A nanobody against a Bacillales GNAT acetyltransferase

The surface covered by the nanobody was a stretch of beta strands and adjoining loops on a GNAT family acetyltransferase from Bacillales. All structures and binding changes described here came from computation, and none was measured.

Target sequence: MRFWYSAYLLREGNYVFVAEDNTGEIVGFADRGKREKNNVENSGDLTSIYLLKEYQGCGIGKKLMKQVFLKFVELNINHVFVEVLKENETRYFYEYHGSKLHRSEKIINGGKELNLLTYEWDDIKSFF

Starting nanobody: EVQLVESGGGLVQAGGSLRLSCVASGITSGLILAAWYRQPPGNERDWVATIIIDRERYADSVKGRFTVSRDNAKNTLYLQMNSLEPEDTATYYCWDAMNRIWGQGTLVTVSS

In silico complex, binder last:
Amino acid sequence: MRFWYSAYLLREGNYVFVAEDNTGEIVGFADRGKREKNNVENSGDLTSIYLLKEYQGCGIGKKLMKQVFLKFVELNINHVFVEVLKENETRYFYEYHGSKLHRSEKIINGGKELNLLTYEWDDIKSFF
Amino acid sequence: EVQLVESGGGLVQAGGSLRLSCVASGITSGLILAAWYRQPPGNERDWVATIIIDRERYADSVKGRFTVSRDNAKNTLYLQMNSLEPEDTATYYCWDAMNRIWGQGTLVTVSS
Repeated sequence: MRFWYSAYLLREGNYVFVAEDNTGEIVGFADRGKREKNNVENSGDLTSIYLLKEYQGCGIGKKLMKQVFLKFVELNINHVFVEVLKENETRYFYEYHGSKLHRSEKIINGGKELNLLTYEWDDIKSFF
Repeated sequence: EVQLVESGGGLVQAGGSLRLSCVASGITSGLILAAWYRQPPGNERDWVATIIIDRERYADSVKGRFTVSRDNAKNTLYLQMNSLEPEDTATYYCWDAMNRIWGQGTLVTVSS
């Protein structure tokens, strides 16, 4: 099955990368930025990655992440972070694709204590 | 058949507030990648704010004054606009990126 990957340019130079099926339906997206709490110079964040359930496990996530990393390389950024809750299976996707655990912290959301993990790729050029 | 219908626009004095609503129908994924744009009279359509799952992004010109939010139970995107200025005068459009559809727009006029 073939998918198309493109970028939507938000005003002020931000991109959201999308994956489309052969009918033009958007089946997933990824986004990047710099989180306010990220004070590491020359770094960025993978801030969102989302796939419709029917399209998970098909390699689309890796290709979306690759688009994000290519954009970071264009901006001379080689160090990327991502946040994920410990209970979220997406953390295994990040680990499988070469990230490593950078930080674990406890947060309160809706009165419930959760474990927030931060993973990093400290050399995204090696991803290629 | 996805449709977006904006409401809540109108005439307001500078310094005032308005809340815009964008109700989606025919949508199954929710408004998970959606945005507000505005078109001032005689100008291009400008990005205002985006909601990406649970994250919000804002144009610099509205940061601190406008808040985007989503109510998934109602399939509704909101734009809370505070401290309005005459330069905020525009037709405001809701956009759903997942379905590539615009609303019809709602006019906001801010008078001095």

Residues are numbered sequentially along each chain, without an antibody numbering scheme. The starting interface was sparse, with binder L33 in CDR1 and M98 in CDR3 resting against target F29. Each mutant was made from, and compared with, the best design so far, called the template.

The I52M+A59G mutant, modelled with the target, seemed a weaker binder. Neither CDR2 residue had held a steady contact, and the mutant found no reliable binding position, so the contacts did not explain the loss.

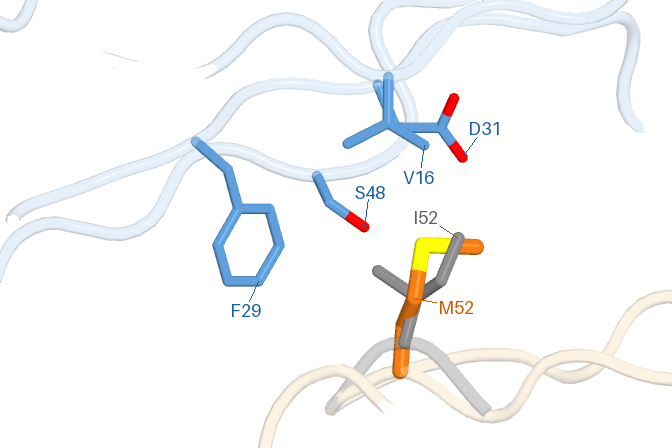
I52M overlaid on the template's pose near target V16, F29, D31 and S48, with the old side chain gray, the new one orange and target residues blue. Each close-up shows one of several predicted models, with close polar atoms joined by dashes; the discussion ignores those that don't recur across predictions.

When I52L+W95D was made, the nanobody was predicted to bind worse. Neither I52 nor W95 in CDR3 had been in stable contact, and the mutant's placement was uncertain. Trading a large aromatic for a charge may have disturbed the loop's base.

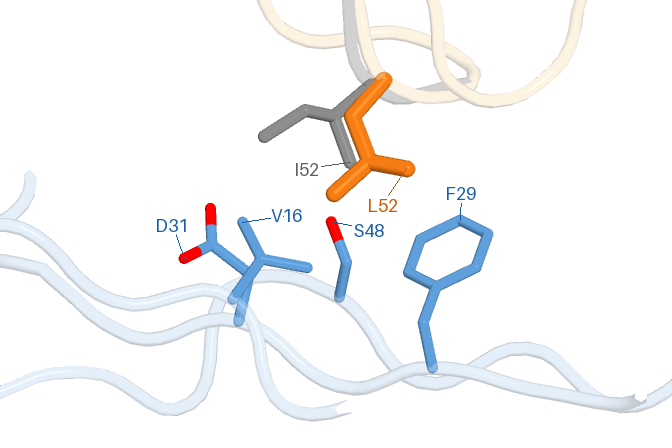
I52L overlaid on the template's pose near target V16, F29, D31 and S48.

With I53F+R55Y in place, predicted engagement was poorer than with the template. These CDR2 positions had lacked lasting contacts, and making both aromatic produced no well-defined complex.

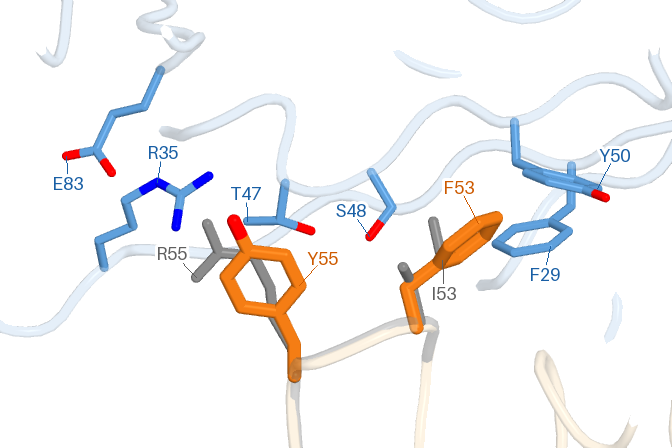
I53F+R55Y overlaid on the template's pose near target F29, R35, T47, S48, Y50 and E83.

L33G+I52T undermined the modelled interaction. Glycine removed a side chain that had leaned on target F29, a plausible cost, while threonine made the uninvolved position 52 more polar. No dependable pose emerged.

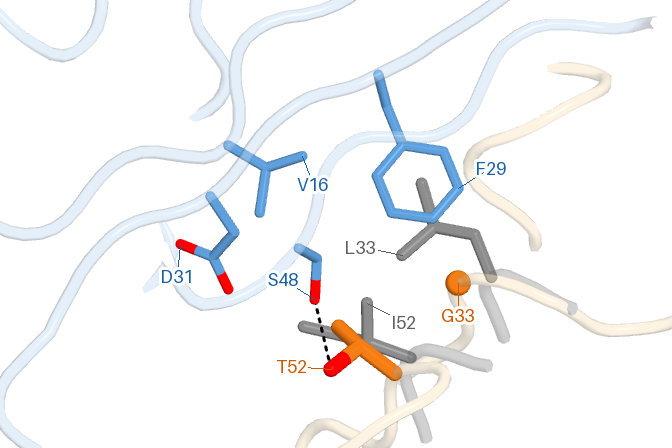
L33G+I52T with target V16, F29, D31 and S48.

After A97S+R100I, the nanobody was expected to bind more loosely. In CDR3, A97 had only grazed target I26 and R100 had no regular partner. The mutant could not be placed with confidence, leaving the cause unclear.

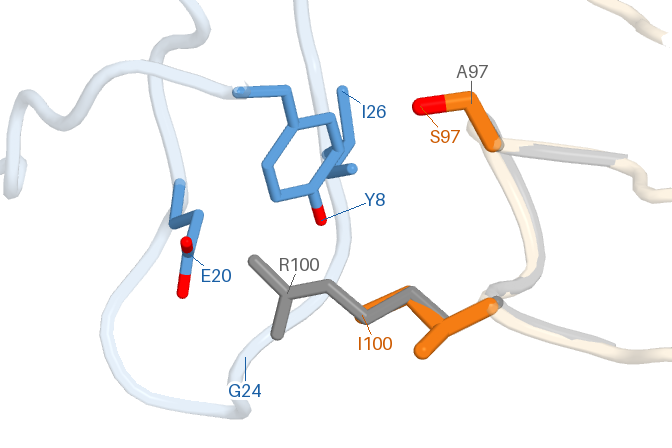
A97S+R100I overlaid on the template's pose near target Y8, E20, G24 and I26.

The W95M+R100Q mutant appeared weaker in the model. It gave up an aromatic ring and a positive charge in CDR3, neither steadily engaged, and its unresolved pose offered no explanation.

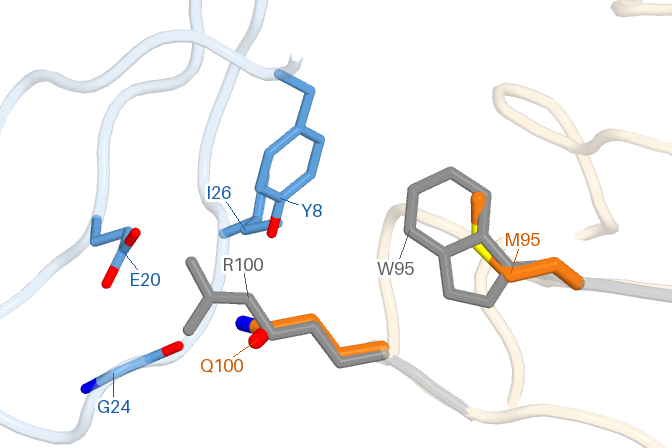
W95M+R100Q overlaid on the template's pose near target Y8, E20, G24 and I26.

Making L33W+R100Y lowered predicted binding. Tryptophan may have been too bulky for the place leucine had held against target F29, but tyrosine arrived with it and the docking was too uncertain to tell.

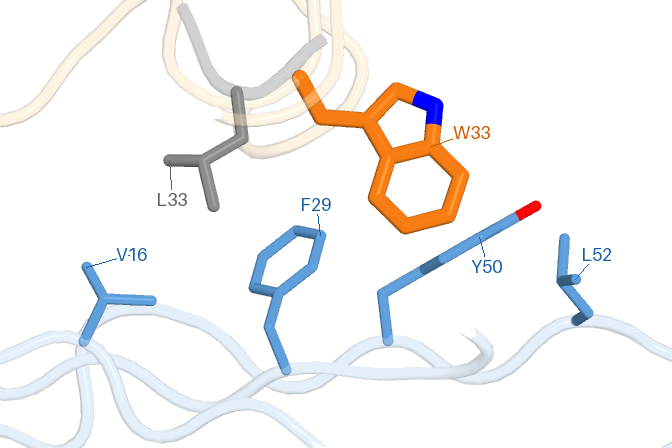
L33W with target V16, F29, Y50 and L52.

With A97N+M98I, the target was engaged less well in the prediction. The light touch of A97 on target I26 and the packing of M98 on target F29 gave way to an ill-defined pose. Shorter, branched isoleucine may have lacked methionine's reach.

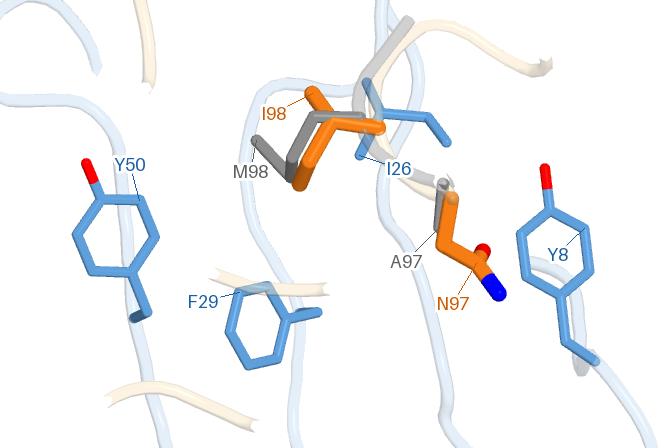
A97N+M98I overlaid on the template's pose near target Y8, I26, F29 and Y50.

L33E+R55T weakened the computed interaction, and no convincing complex formed. R55 had no steady contact to lose, whereas glutamate replaced the leucine on target F29, where a charge would probably be unwelcome.

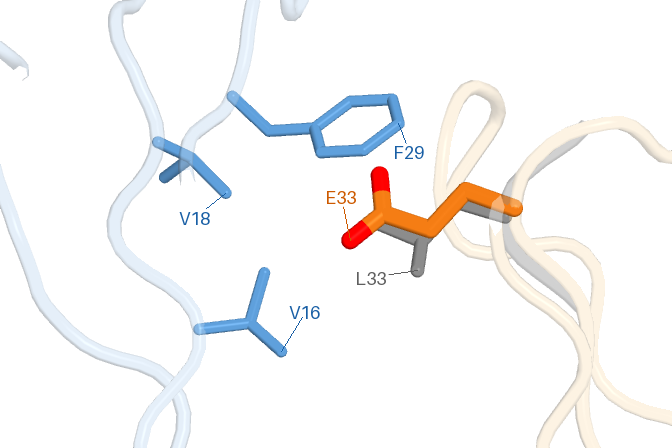
L33E overlaid on the template's pose near target V16, V18 and F29.

After E56P+A59V, the nanobody was predicted to bind far more tightly. Neither CDR2 position held a steady contact before or after. Instead the pose shifted, with binder R55 packing on target T47 and binder R100 hydrogen bonding to the backbone of target G24. The effect was presumably indirect, perhaps because proline restricted the loop, although valine could equally have contributed. This mutant became the template.

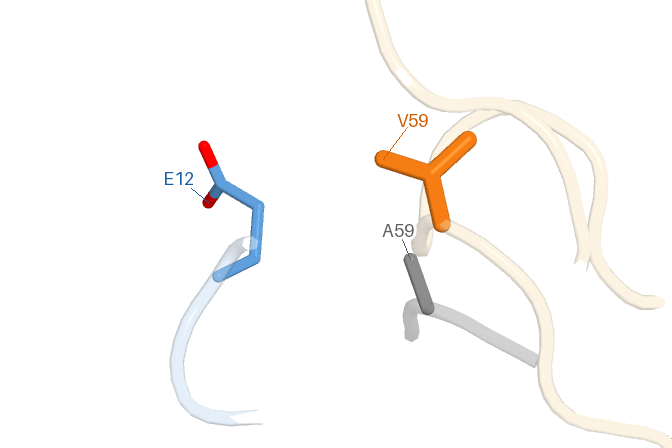
A59V with target E12.

The R55N+A97V mutant seemed a far stronger binder in the model. Binder R55 had packed on target T47 but lay close to the like charge of target R35. Neutral asparagine removed that pairing and hydrogen bonded to the target's S48 and T47 backbone. Binder A97 had merely brushed target Y8, L10 and I26, whereas the larger valine packed on Y8.

Elsewhere, binder W95 gained a hydrogen bond to target Y8, and binder R57 gained one to the backbone of target Y15 while approaching the positive R32 of the target. A backbone hydrogen bond from binder R45 to target R11 was lost. Better polar pairing and fuller packing could both have helped, and both substitutions were carried into the new template.

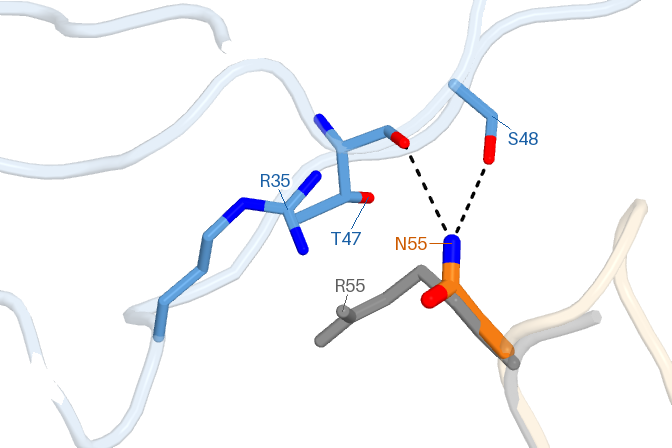
R55N with target R35, T47 and S48.

When N55I+R57E was made, predicted binding was far worse. N55 had bonded to target T47 and S48, while R57 had formed a salt bridge with target D31 and hydrogen bonds to target N14 and the Y15 backbone. In a different pose, I55 packed on target F29 and Y50, and E57 paired with target R11 but lay near the negative D31. The charge reversal was a likely culprit, though it was not tested alone.

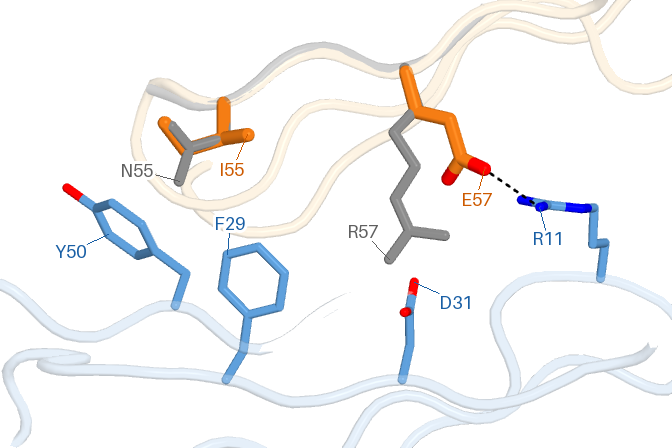
N55I+R57E near target R11, F29, D31 and Y50, with the old binder laid onto the new pose.

With L33V+M98I in place, modelled engagement was far poorer. Binder L33 had packed on target V16 and F29, and M98 on target I26, F29 and L52. The nanobody adopted another pose, in which V33 only skimmed target L10 and V16, and I98 rested on target Y8. Both replacements were hydrophobic, which suggested that this patch also needed length and a suitable shape.

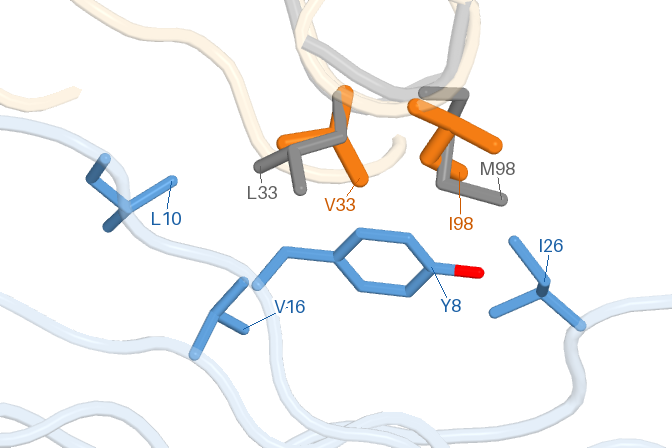
L33V+M98I near target Y8, L10, V16 and I26, with the old binder laid onto the new pose.

S29M+R100W severely undermined the predicted interaction. Binder S29 in CDR1 had lightly touched target Y50 and L52, and methionine just reached target R11. Binder R100 had made a salt bridge with target E20, bonded to the G24 backbone and packed on I26. Tryptophan, unable to pair with the acid, lay on target F29, Y50 and L52 in a shifted pose. Binder I32 lost target Y50, binder Y37 lost its bond to the target's L10 backbone, and binder W47 lost target R11. The new aromatic packing apparently did not compensate.

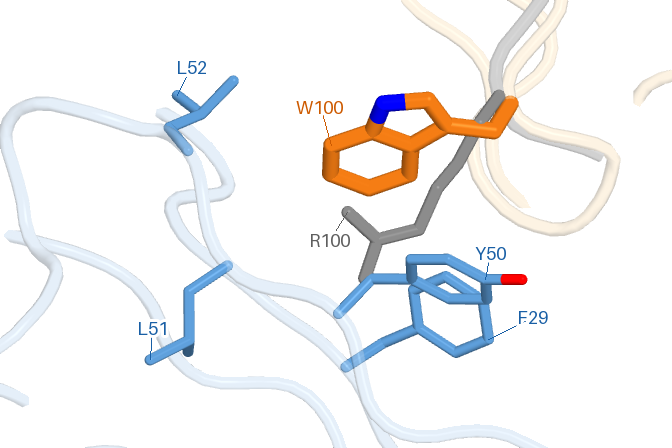
R100W near target F29, Y50, L51 and L52, with the old binder laid onto the new pose.

After N55R+V97G, the nanobody was expected to bind about as before. Arginine gave up the asparagine's hydrogen bonds and returned to target T47, again near target R35. Glycine exchanged packing on target Y8 for a backbone hydrogen bond to it. Binder L33 gained packing on target Y8 and L10, and binder W95 on L10, while binder L33, W47 and T50 lost packing on target V16, N14 and L10, respectively. These trades may have balanced, so neither N55 nor V97 looked indispensable. The template was kept.

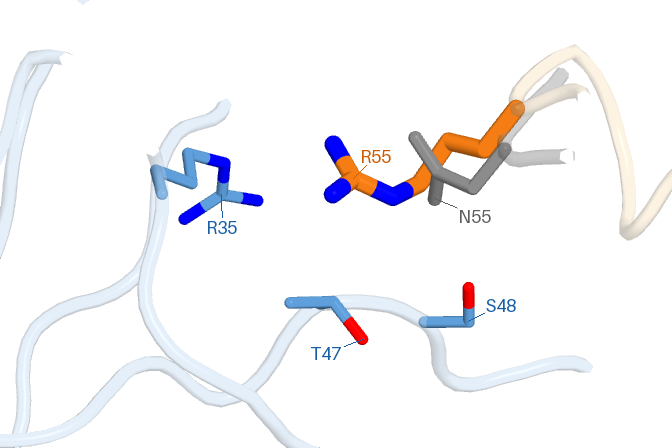
N55R with target R35, T47 and S48.

The I32Y+R100F mutant seemed a far weaker binder when modelled. Binder I32 in CDR1 had packed on target F29 and Y50, but tyrosine sat on target I26 in a changed pose. Phenylalanine kept none of the R100 contacts with target E20, G24 and I26 and found no stable alternative. Either substitution could have dislodged the nanobody.

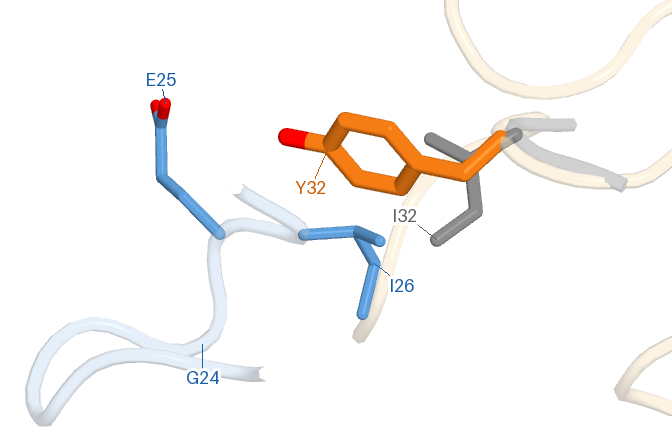
I32Y near target G24, E25 and I26, with the old binder laid onto the new pose.

Making L33D+V97P reduced predicted binding sharply and left no trustworthy pose. Aspartate put a charge where leucine had packed on target V16 and F29. Proline replaced the valine on target Y8 and may also have distorted the CDR3 backbone.

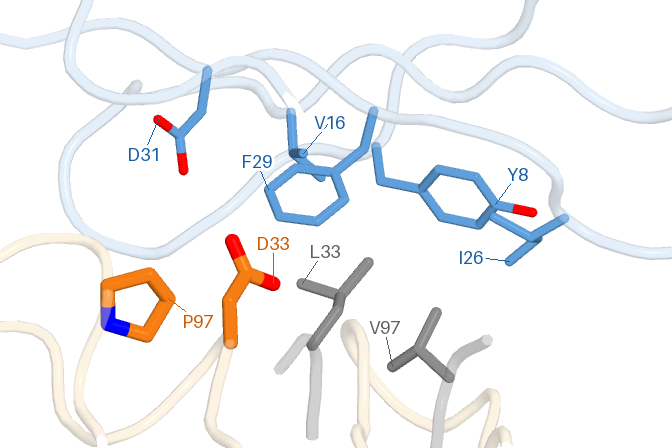
L33D+V97P with target Y8, V16, I26, F29 and D31.

The best design overall carried R55N+E56P+A59V+A97V. It was predicted to bind far better than the starting nanobody, with a confidently modelled interface.

Final nanobody: EVQLVESGGGLVQAGGSLRLSCVASGITSGLILAAWYRQPPGNERDWVATIIIDNPRYVDSVKGRFTVSRDNAKNTLYLQMNSLEPEDTATYYCWDVMNRIWGQGTLVTVSS

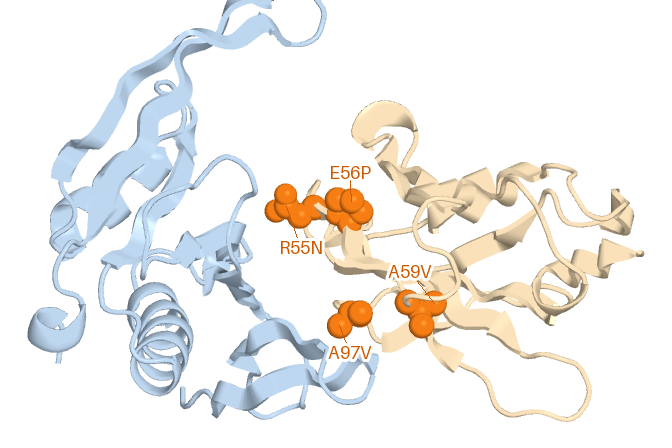
The final complex, with the target pale blue, the binder pale orange and the side chains of R55N+E56P+A59V+A97V as orange spheres.

The predictions favored aliphatic side chains around target F29, supplied by binder I32, L33, I52, I53 and M98 and extending to target V16, I26, Y50 and L52. Around the target's Y8, L10 and R11, binder W95 and V97 engaged Y8, binder Y37, W47 and T50 engaged L10, and framework D46 formed a salt bridge with R11. Arginines at binder positions 57 and 100 suited target D31 and E20 while also bonding to the target backbone. Asparagine at 55 with valine at 97 did about as well as arginine with glycine, and P56 with V59 was worth keeping despite making no steady contact.

The predictions argued against shrinking, enlarging or charging binder L33, putting isoleucine at 98, reversing the charge at 57, and replacing R100, even with an aromatic. Each of those substitutions came with a second one, so they are cautions about positions whose individual effects remained untested.